Engineer: What is the target, and where is the site?

Analyst: It is an IstB-like ATP-binding domain-containing protein from Bacillaceae, possibly just one domain of it. The site is largely helical and mixes charged, polar and hydrophobic side chains. Every structure and outcome here is computed, not measured.

Engineer: The target sequence is: MMNELMIERLKKLGWYHAAHQLDHLLEDASRDNVSYSEFLNTIVLQEIEYQESQQLEKRMKRAKLPYMKTIHDFDFSFQPSISKKG

The binder, a nanobody, starts as: EVQLVESGGGLVQPGGSLRLSCTTSTSIYLIYTLGWYRQAPGKQRELVASIRALGRTNYADSMKGRFTISRDNARNTVFLEMNNLTTEDTAVYYCNALVYISVRSKTDYWGQGTQVTVSS

Modelled complex:
Amino acid sequence: MMNELMIERLKKLGWYHAAHQLDHLLEDASRDNVSYSEFLNTIVLQEIEYQESQQLEKRMKRAKLPYMKTIHDFDFSFQPSISKKG
Amino acid sequence: EVQLVESGGGLVQPGGSLRLSCTTSTSIYLIYTLGWYRQAPGKQRELVASIRALGRTNYADSMKGRFTISRDNARNTVFLEMNNLTTEDTAVYYCNALVYISVRSKTDYWGQGTQVTVSS
Repeated sequence: MMNELMIERLKKLGWYHAAHQLDHLLEDASRDNVSYSEFLNTIVLQEIEYQESQQLEKRMKRAKLPYMKTIHDFDFSFQPSISKKG
Repeated sequence: EVQLVESGGGLVQPGGSLRLSCTTSTSIYLIYTLGWYRQAPGKQRELVASIRALGRTNYADSMKGRFTISRDNARNTVFLEMNNLTTEDTAVYYCNALVYISVRSKTDYWGQGTQVTVSS
């Protein structure tokens, strides 16, 4: 199911996570008979969490937190999962 | 990128039980499908169980009734409870996250795996 107009409207609101997931979540909700309330709550919660994570990421980049610890003395043990990949 | 860390594997006797855990670096609300896969030596990786964002679970036919997938959204953790284990369940168990990064583009992220060994 293609919901192109609704996707455009979500993007105009800045709800990019919802726009990316809409078709797939609608298909799942229809298949699984998910209530309208549960579906709407899921979409809204996901967008709230996405936008909060984007705001945090922007603040960390603006503060240059990784660069202030970085280049020569970055502590990879500070974030073990990330340092194991490095 | 989504980082996944499995735990809870180990050695268990036939008929025993284990509970695997997988923590994610991203809120599991943002992950479309969380799943457990396994791979025994010399075999292909196979689906064990999965859970979707809206709560629907899916199990491979051979795992039905013995294994249960669940999640704790507040702790960003997905679980696999395994009961009545046999030697055929010996494998490395992997956590998987499927994420849509755009309307039509998806990607998978994998953990490092946790070993489950069923042996008397």

Analyst: Numbering is sequential along each chain. Edits are always to the binder, and each round builds on the incumbent, the best design so far, and is compared with it.

Engineer: Round 1 makes Y29R in CDR1 and V99I in CDR3. What do the old residues touch?

Analyst: That is unknown, since the starting design has no reliable placement. The pair is predicted to boost binding and becomes the incumbent. R29 lies against target E49, forms a salt bridge with it and has a backbone hydrogen bond to Q46. I99 makes no lasting contact, so charge pairing is the likelier cause, though neither edit is isolated.

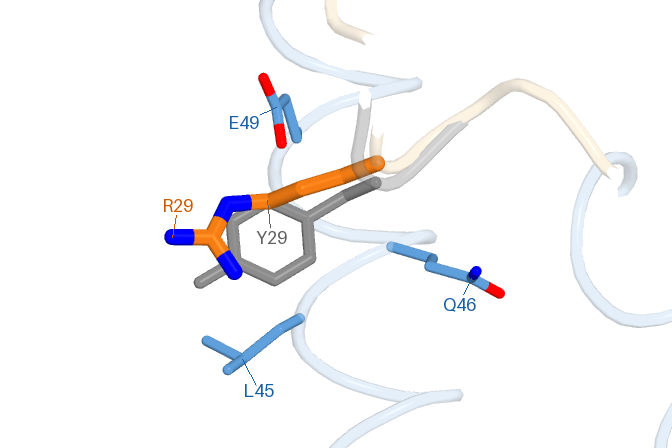
Y29R beside target L45, Q46 and E49, with the old side chain gray, the new one orange and target residues blue. Here and below, any dashes link polar atoms that lie close in one sampled model; the text follows the consensus of the predictions, so the two can differ.

Engineer: Round 2 tries R29H and, in CDR3, R104W. These arginines pair with target E49 and E4, respectively.

Analyst: This is predicted to diminish binding sharply, and the binder loses its defined position. Histidine is mostly neutral and tryptophan is uncharged, so both salt bridges are probably forfeited.

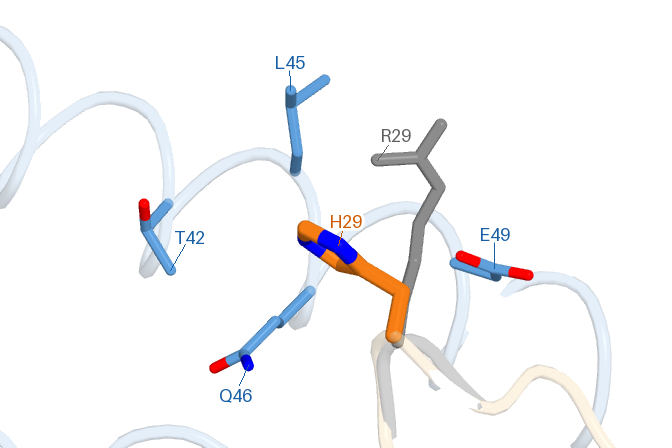
R29H laid onto the earlier pose, near target L45, Q46 and E49.

Engineer: Round 3 combines R52Y in CDR2 with Y100H in CDR3. R52 pairs with target D28 but sits near the like-charged R31; Y100 rests on target H24 and hydrogen-bonds to it.

Analyst: The edits are predicted to destabilize the complex, leaving its geometry uncertain. Losing the salt bridge and shrinking the ring may outweigh any relief from repulsion.

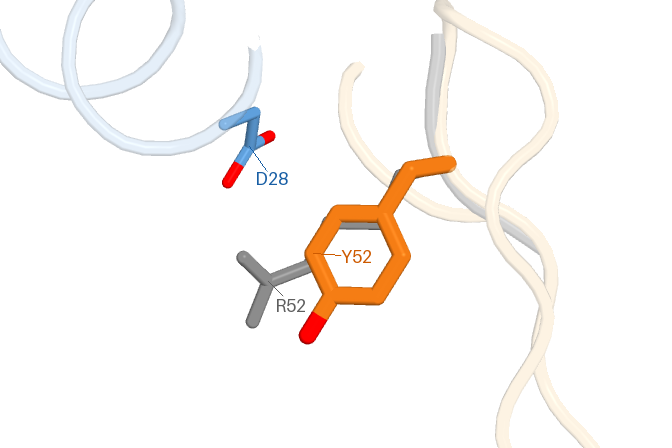
R52Y laid onto the earlier pose, near target D28.

Engineer: What about R29K and Y100Q in round 4, at the contacts with target E49 and H24?

Analyst: They are predicted to diminish binding greatly, with no dependable pose. Lysine keeps the charge but lacks arginine's broad hydrogen-bonding head, while glutamine gives up the aromatic ring. Either could be responsible.

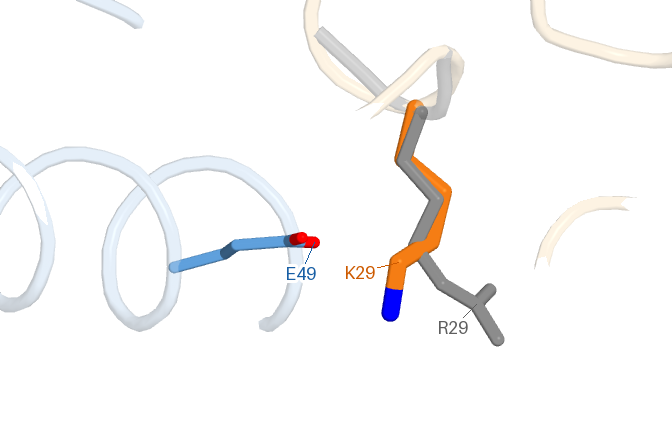
R29K laid onto the earlier pose, near target E49.

Engineer: Round 5 pairs L30G in CDR1 with Y100F. L30 nestles against target H17, Q46 and Y50, with a backbone hydrogen bond to H17, and Y100 meets H24.

Analyst: The pair is predicted to destabilize the complex, and the placement becomes unclear. Glycine removes a hydrophobic side chain and may loosen the loop, whereas phenylalanine drops only a hydroxyl.

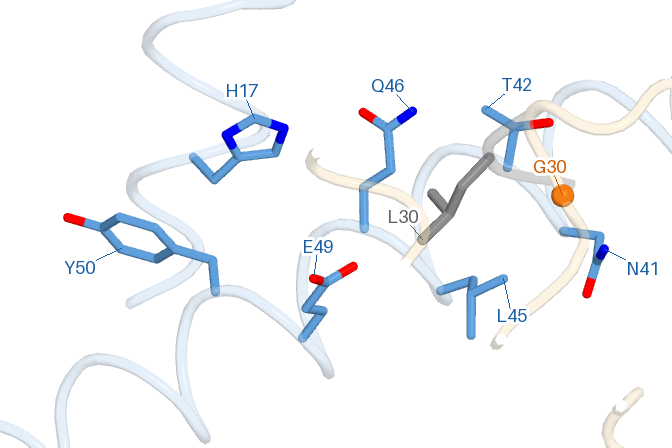
L30G with target H17, Q46, Y50 and their neighbors.

Engineer: Round 6 changes that same leucine, L30N, and adds V103T in CDR3, where valine touches target I7 and H20.

Analyst: Together they are predicted to diminish binding severely, and no pose is trustworthy. Both put polar groups into packed positions, which may cost favorable contact with water without supplying a partner.

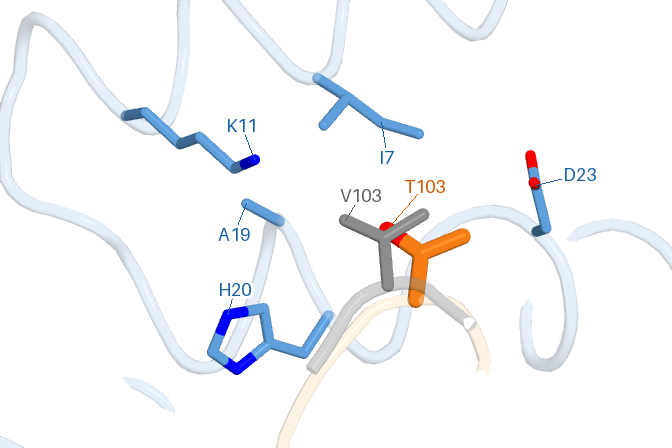
V103T near target I7, A19 and H20.

Engineer: Round 7 has L54A in CDR2 and Y100N. L54 sits among target L25, D28, A29 and T42, and Y100 is still against H24.

Analyst: This variant is predicted to destabilize the complex and has no settled placement. Both side chains shrink, probably leaving target surface uncovered.

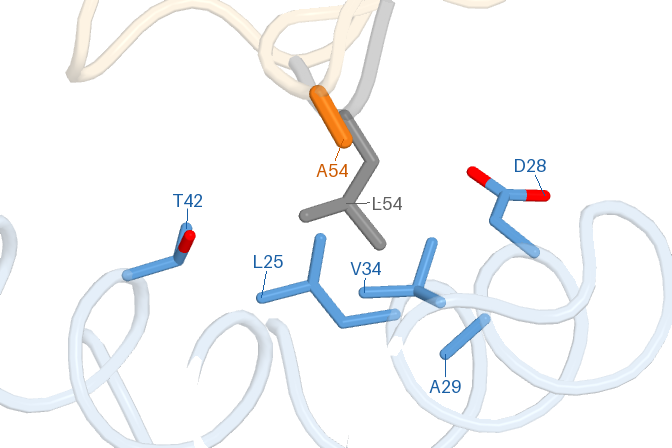
L54A laid onto the earlier pose, near target L25, D28, A29, V34 and T42.

Engineer: In round 8, R29N and R52G replace the partners of target E49 and D28.

Analyst: They are predicted to diminish binding steeply, with no reliable pose to inspect. Neither replacement can form a salt bridge, which plausibly explains the drop.

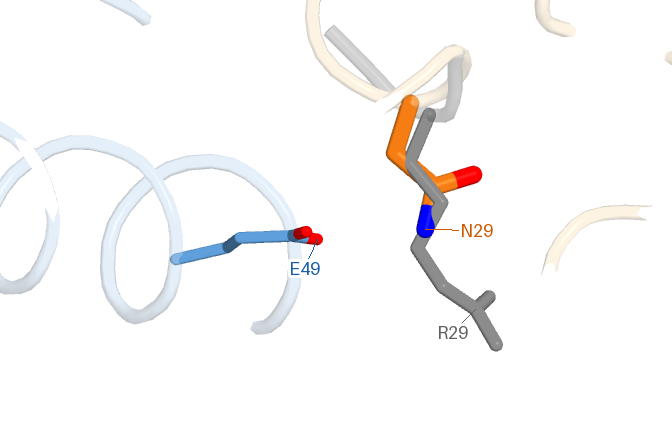
R29N laid onto the earlier pose, near target E49.

Engineer: Round 9 tries L30S, facing target H17, Q46 and Y50, with R56S in CDR2. R56 leans on target D32 and R31, despite sharing R31's charge.

Analyst: The combination is predicted to destabilize the complex, and the pose is again uncertain. Serine may be too small to preserve either set of contacts. The round 1 design remains the incumbent.

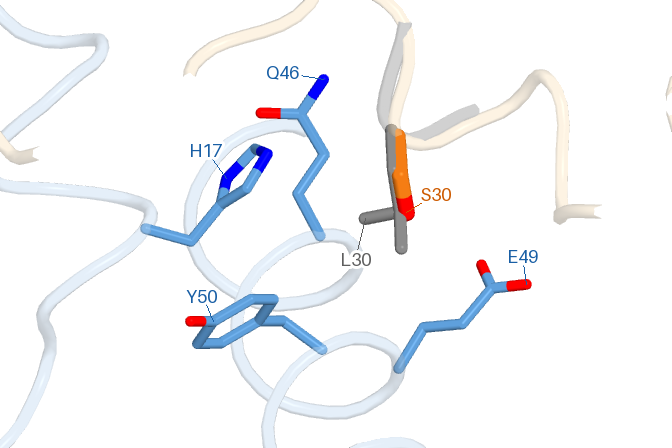
L30S laid onto the earlier pose, near target H17, Q46, E49 and Y50.

Engineer: Round 10 makes V103S and T107V in CDR3. V103 touches target I7 and H20, while T107 has no persistent contact.

Analyst: These are predicted to boost binding, and both carry forward. The pose shifts, and S103 trades the valine's packing for a backbone hydrogen bond to target H24. V107 stays uninvolved. The loop may sit better this way, so polarity at position 103 need not explain round 6.

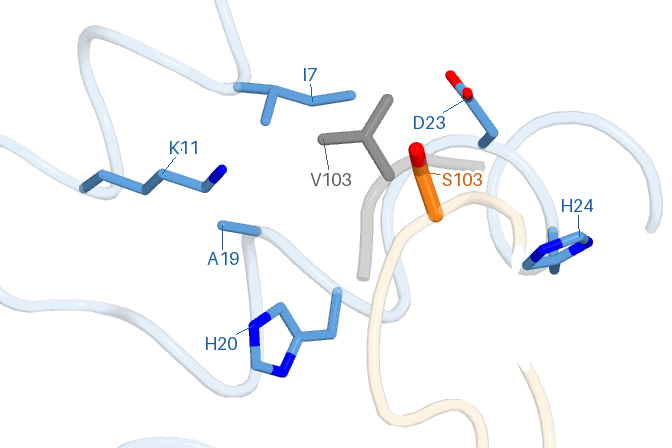
V103S near target I7, H20, D23 and H24.

Engineer: Round 11 brings T26W in CDR1 and S103G. T26 makes no steady contact, and S103 has that bond to target H24.

Analyst: The edits are predicted to diminish binding. W26 reaches target Y50 and binder R29 gains contact with L45, but G103 loses the bond and merely grazes H20. Glycine's flexibility may cost more than the new contacts return.

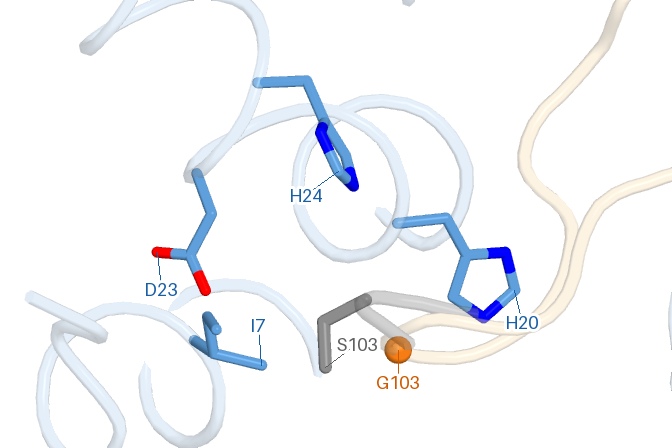
S103G near target I7, H20, D23 and H24.

Engineer: Round 12 tries L30I and L54F. L30 currently touches target H17, Q46 and Y50; L54 touches L25, D28, A29, V34 and T42.

Analyst: This is predicted to stabilize the complex, giving a new incumbent. F54 keeps those neighbors and adds target F39. I30 adds contact with E49 and restores the backbone bond to H17, while binder R29 meets L45. The larger ring probably fills its partly hydrophobic patch better, though the edits share the credit.

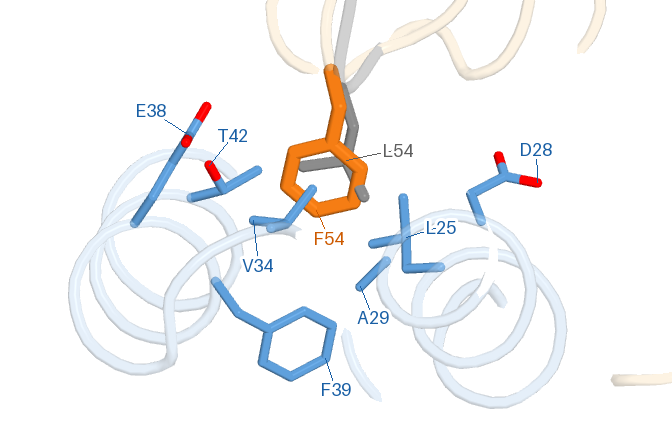
L54F among target L25, D28, A29, V34, F39 and T42.

Engineer: Round 13 makes S102K and S103H in CDR3. S102 just brushes target H20, and S103 bonds to H24.

Analyst: They are predicted to diminish binding. The pose moves, the bond to H24 disappears, and both new residues only skim H20. The bulkier side chains may not suit this loop's arrangement.

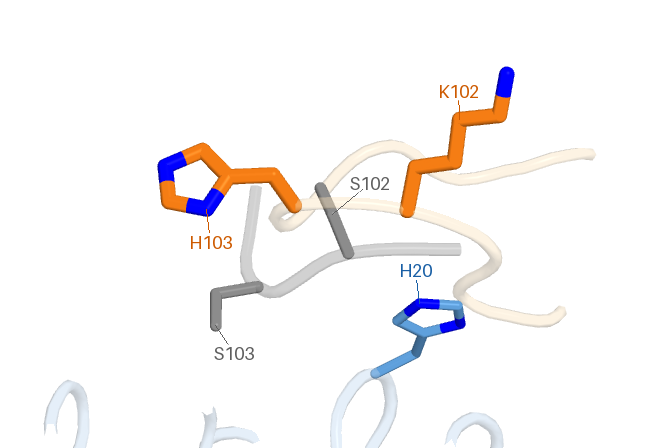
S103H and S102K near target H20, with the old binder laid onto the new pose.

Engineer: Round 14 is I99M with Y100F. I99 lightly touches target H17 and Q21; Y100 rests on H24, with a backbone hydrogen bond to Q21.

Analyst: Binding is predicted to stay about the same, so the incumbent stands. M99 grazes H17, and F100 keeps both interactions while also lying against Q21. The hydroxyl seems dispensable here, which points toward L30G in round 5, although that was an earlier design.

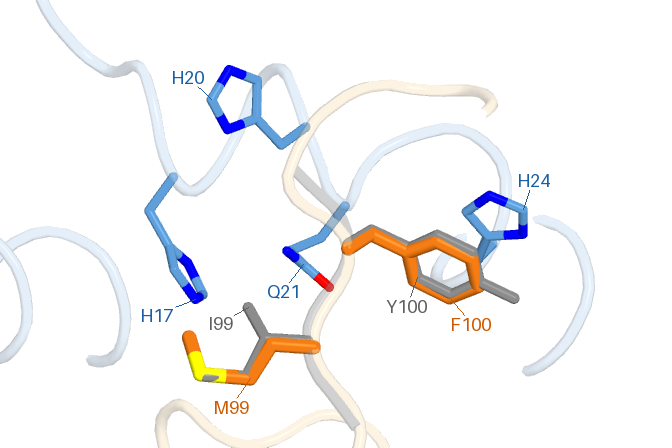
Y100F and I99M near target H17, H20, Q21 and H24.

Engineer: Round 15 combines Y32L in CDR1 and I101H in CDR3. Y32 covers target H24, L25 and D28 and hydrogen-bonds to D28. I101 has a backbone bond to target H20.

Analyst: The pair is predicted to destabilize the complex. H101 keeps its bond, but L32 loses D28, and binder S103 lets go of H24. Binder R52 and R56 gain contacts with D28, and R52 moves clear of target R31, apparently without making up for the lost hydrogen bonds.

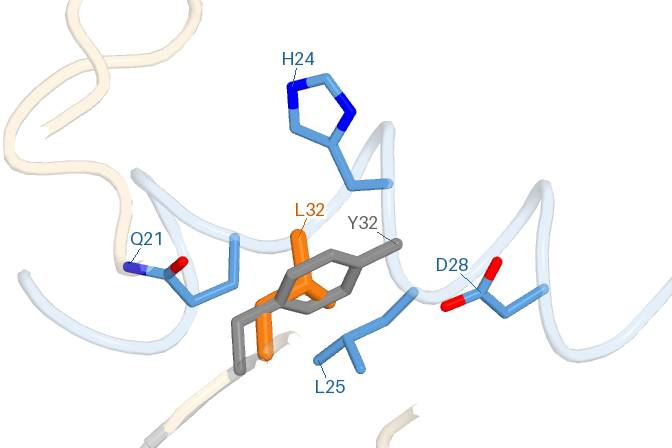
Y32L near target Q21, H24, L25 and D28.

Engineer: Round 16 makes I31F and T33G in CDR1, where neither old residue holds a steady target contact.

Analyst: These are predicted to boost binding and join the incumbent. F31 only brushes target Q46, and G33 has no lasting contact. Binder I99 now presses on target H17 and Y100 on H20, while I30 gives up packing against H17 and Q46. The loops may settle differently, but the contacts do not clearly explain the gain.

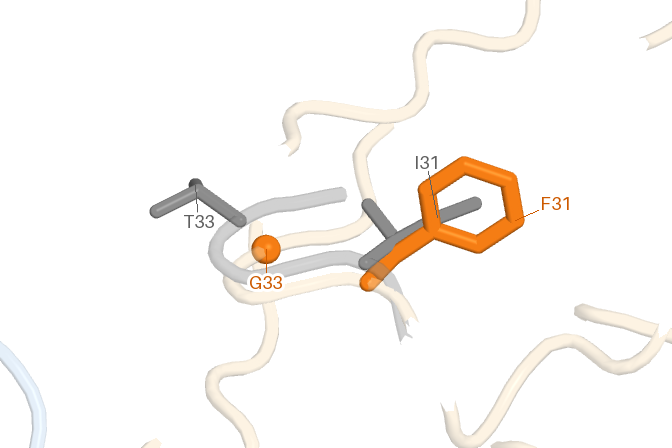
I31F and T33G, with no target residue close enough to draw.

Engineer: Round 17 tries Y100A and I101F. Y100 lies against target H20 and H24 and bonds through its backbone to Q21; I101's backbone bonds to H20.

Analyst: This is predicted to destabilize the complex greatly. Both backbone bonds survive, but A100 loses H24, and binder Y32 loses L25 and D28. The ring at position 100 may support neighboring contacts too, though I101F could contribute.

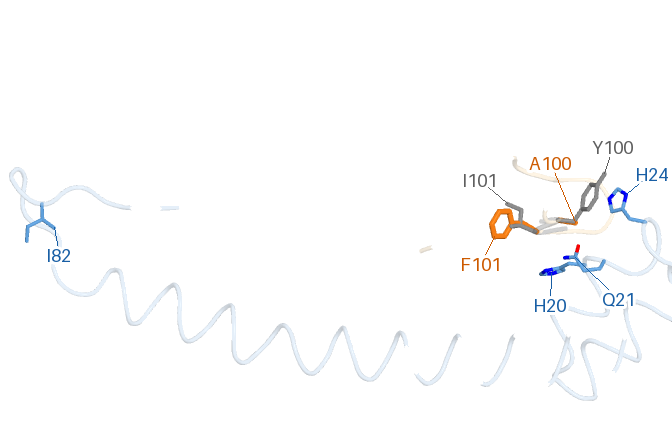
Y100A and I101F near target H20, Q21, H24 and I82.

Engineer: Which design is best overall?

Analyst: The round 16 design, carrying Y29R, L30I, I31F, T33G, L54F, V99I, V103S and T107V. It is predicted to bind far better than the start, with a confidently modelled interface.

Its sequence is: EVQLVESGGGLVQPGGSLRLSCTTSTSIRIFYGLGWYRQAPGKQRELVASIRAFGRTNYADSMKGRFTISRDNARNTVFLEMNNLTTEDTAVYYCNALIYISSRSKVDYWGQGTQVTVSS

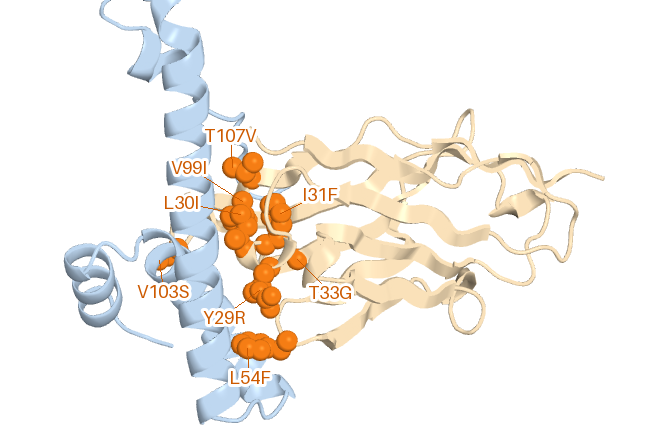
The final complex, with the target pale blue, the binder pale orange and side chains that differ from the start as orange spheres.

Engineer: So what does this target want from a binder?

Analyst: The predictions favor arginines facing its acidic residues: binder R29 at target E49, R52 at D28 and R56 at D32. Binder S27 adds a hydrogen bond to E49. They also favor a branched hydrophobic residue at binder position 30 against target Y50, and phenylalanine at 54 against L25, V34 and F39.

Around target H24, they favor tyrosine at binder position 32, which also bonds to D28, and tyrosine or phenylalanine at 100. Backbone bonds from binder positions 100, 101 and 103 hold target Q21, H20 and H24, with serine preferred at 103.

They argue against replacing those arginines, shrinking or adding polarity at 30, shrinking 54, losing the six-membered rings at 32 and 100, and using glycine or histidine at 103. Since every round changes two residues, each single-position preference remains an inference.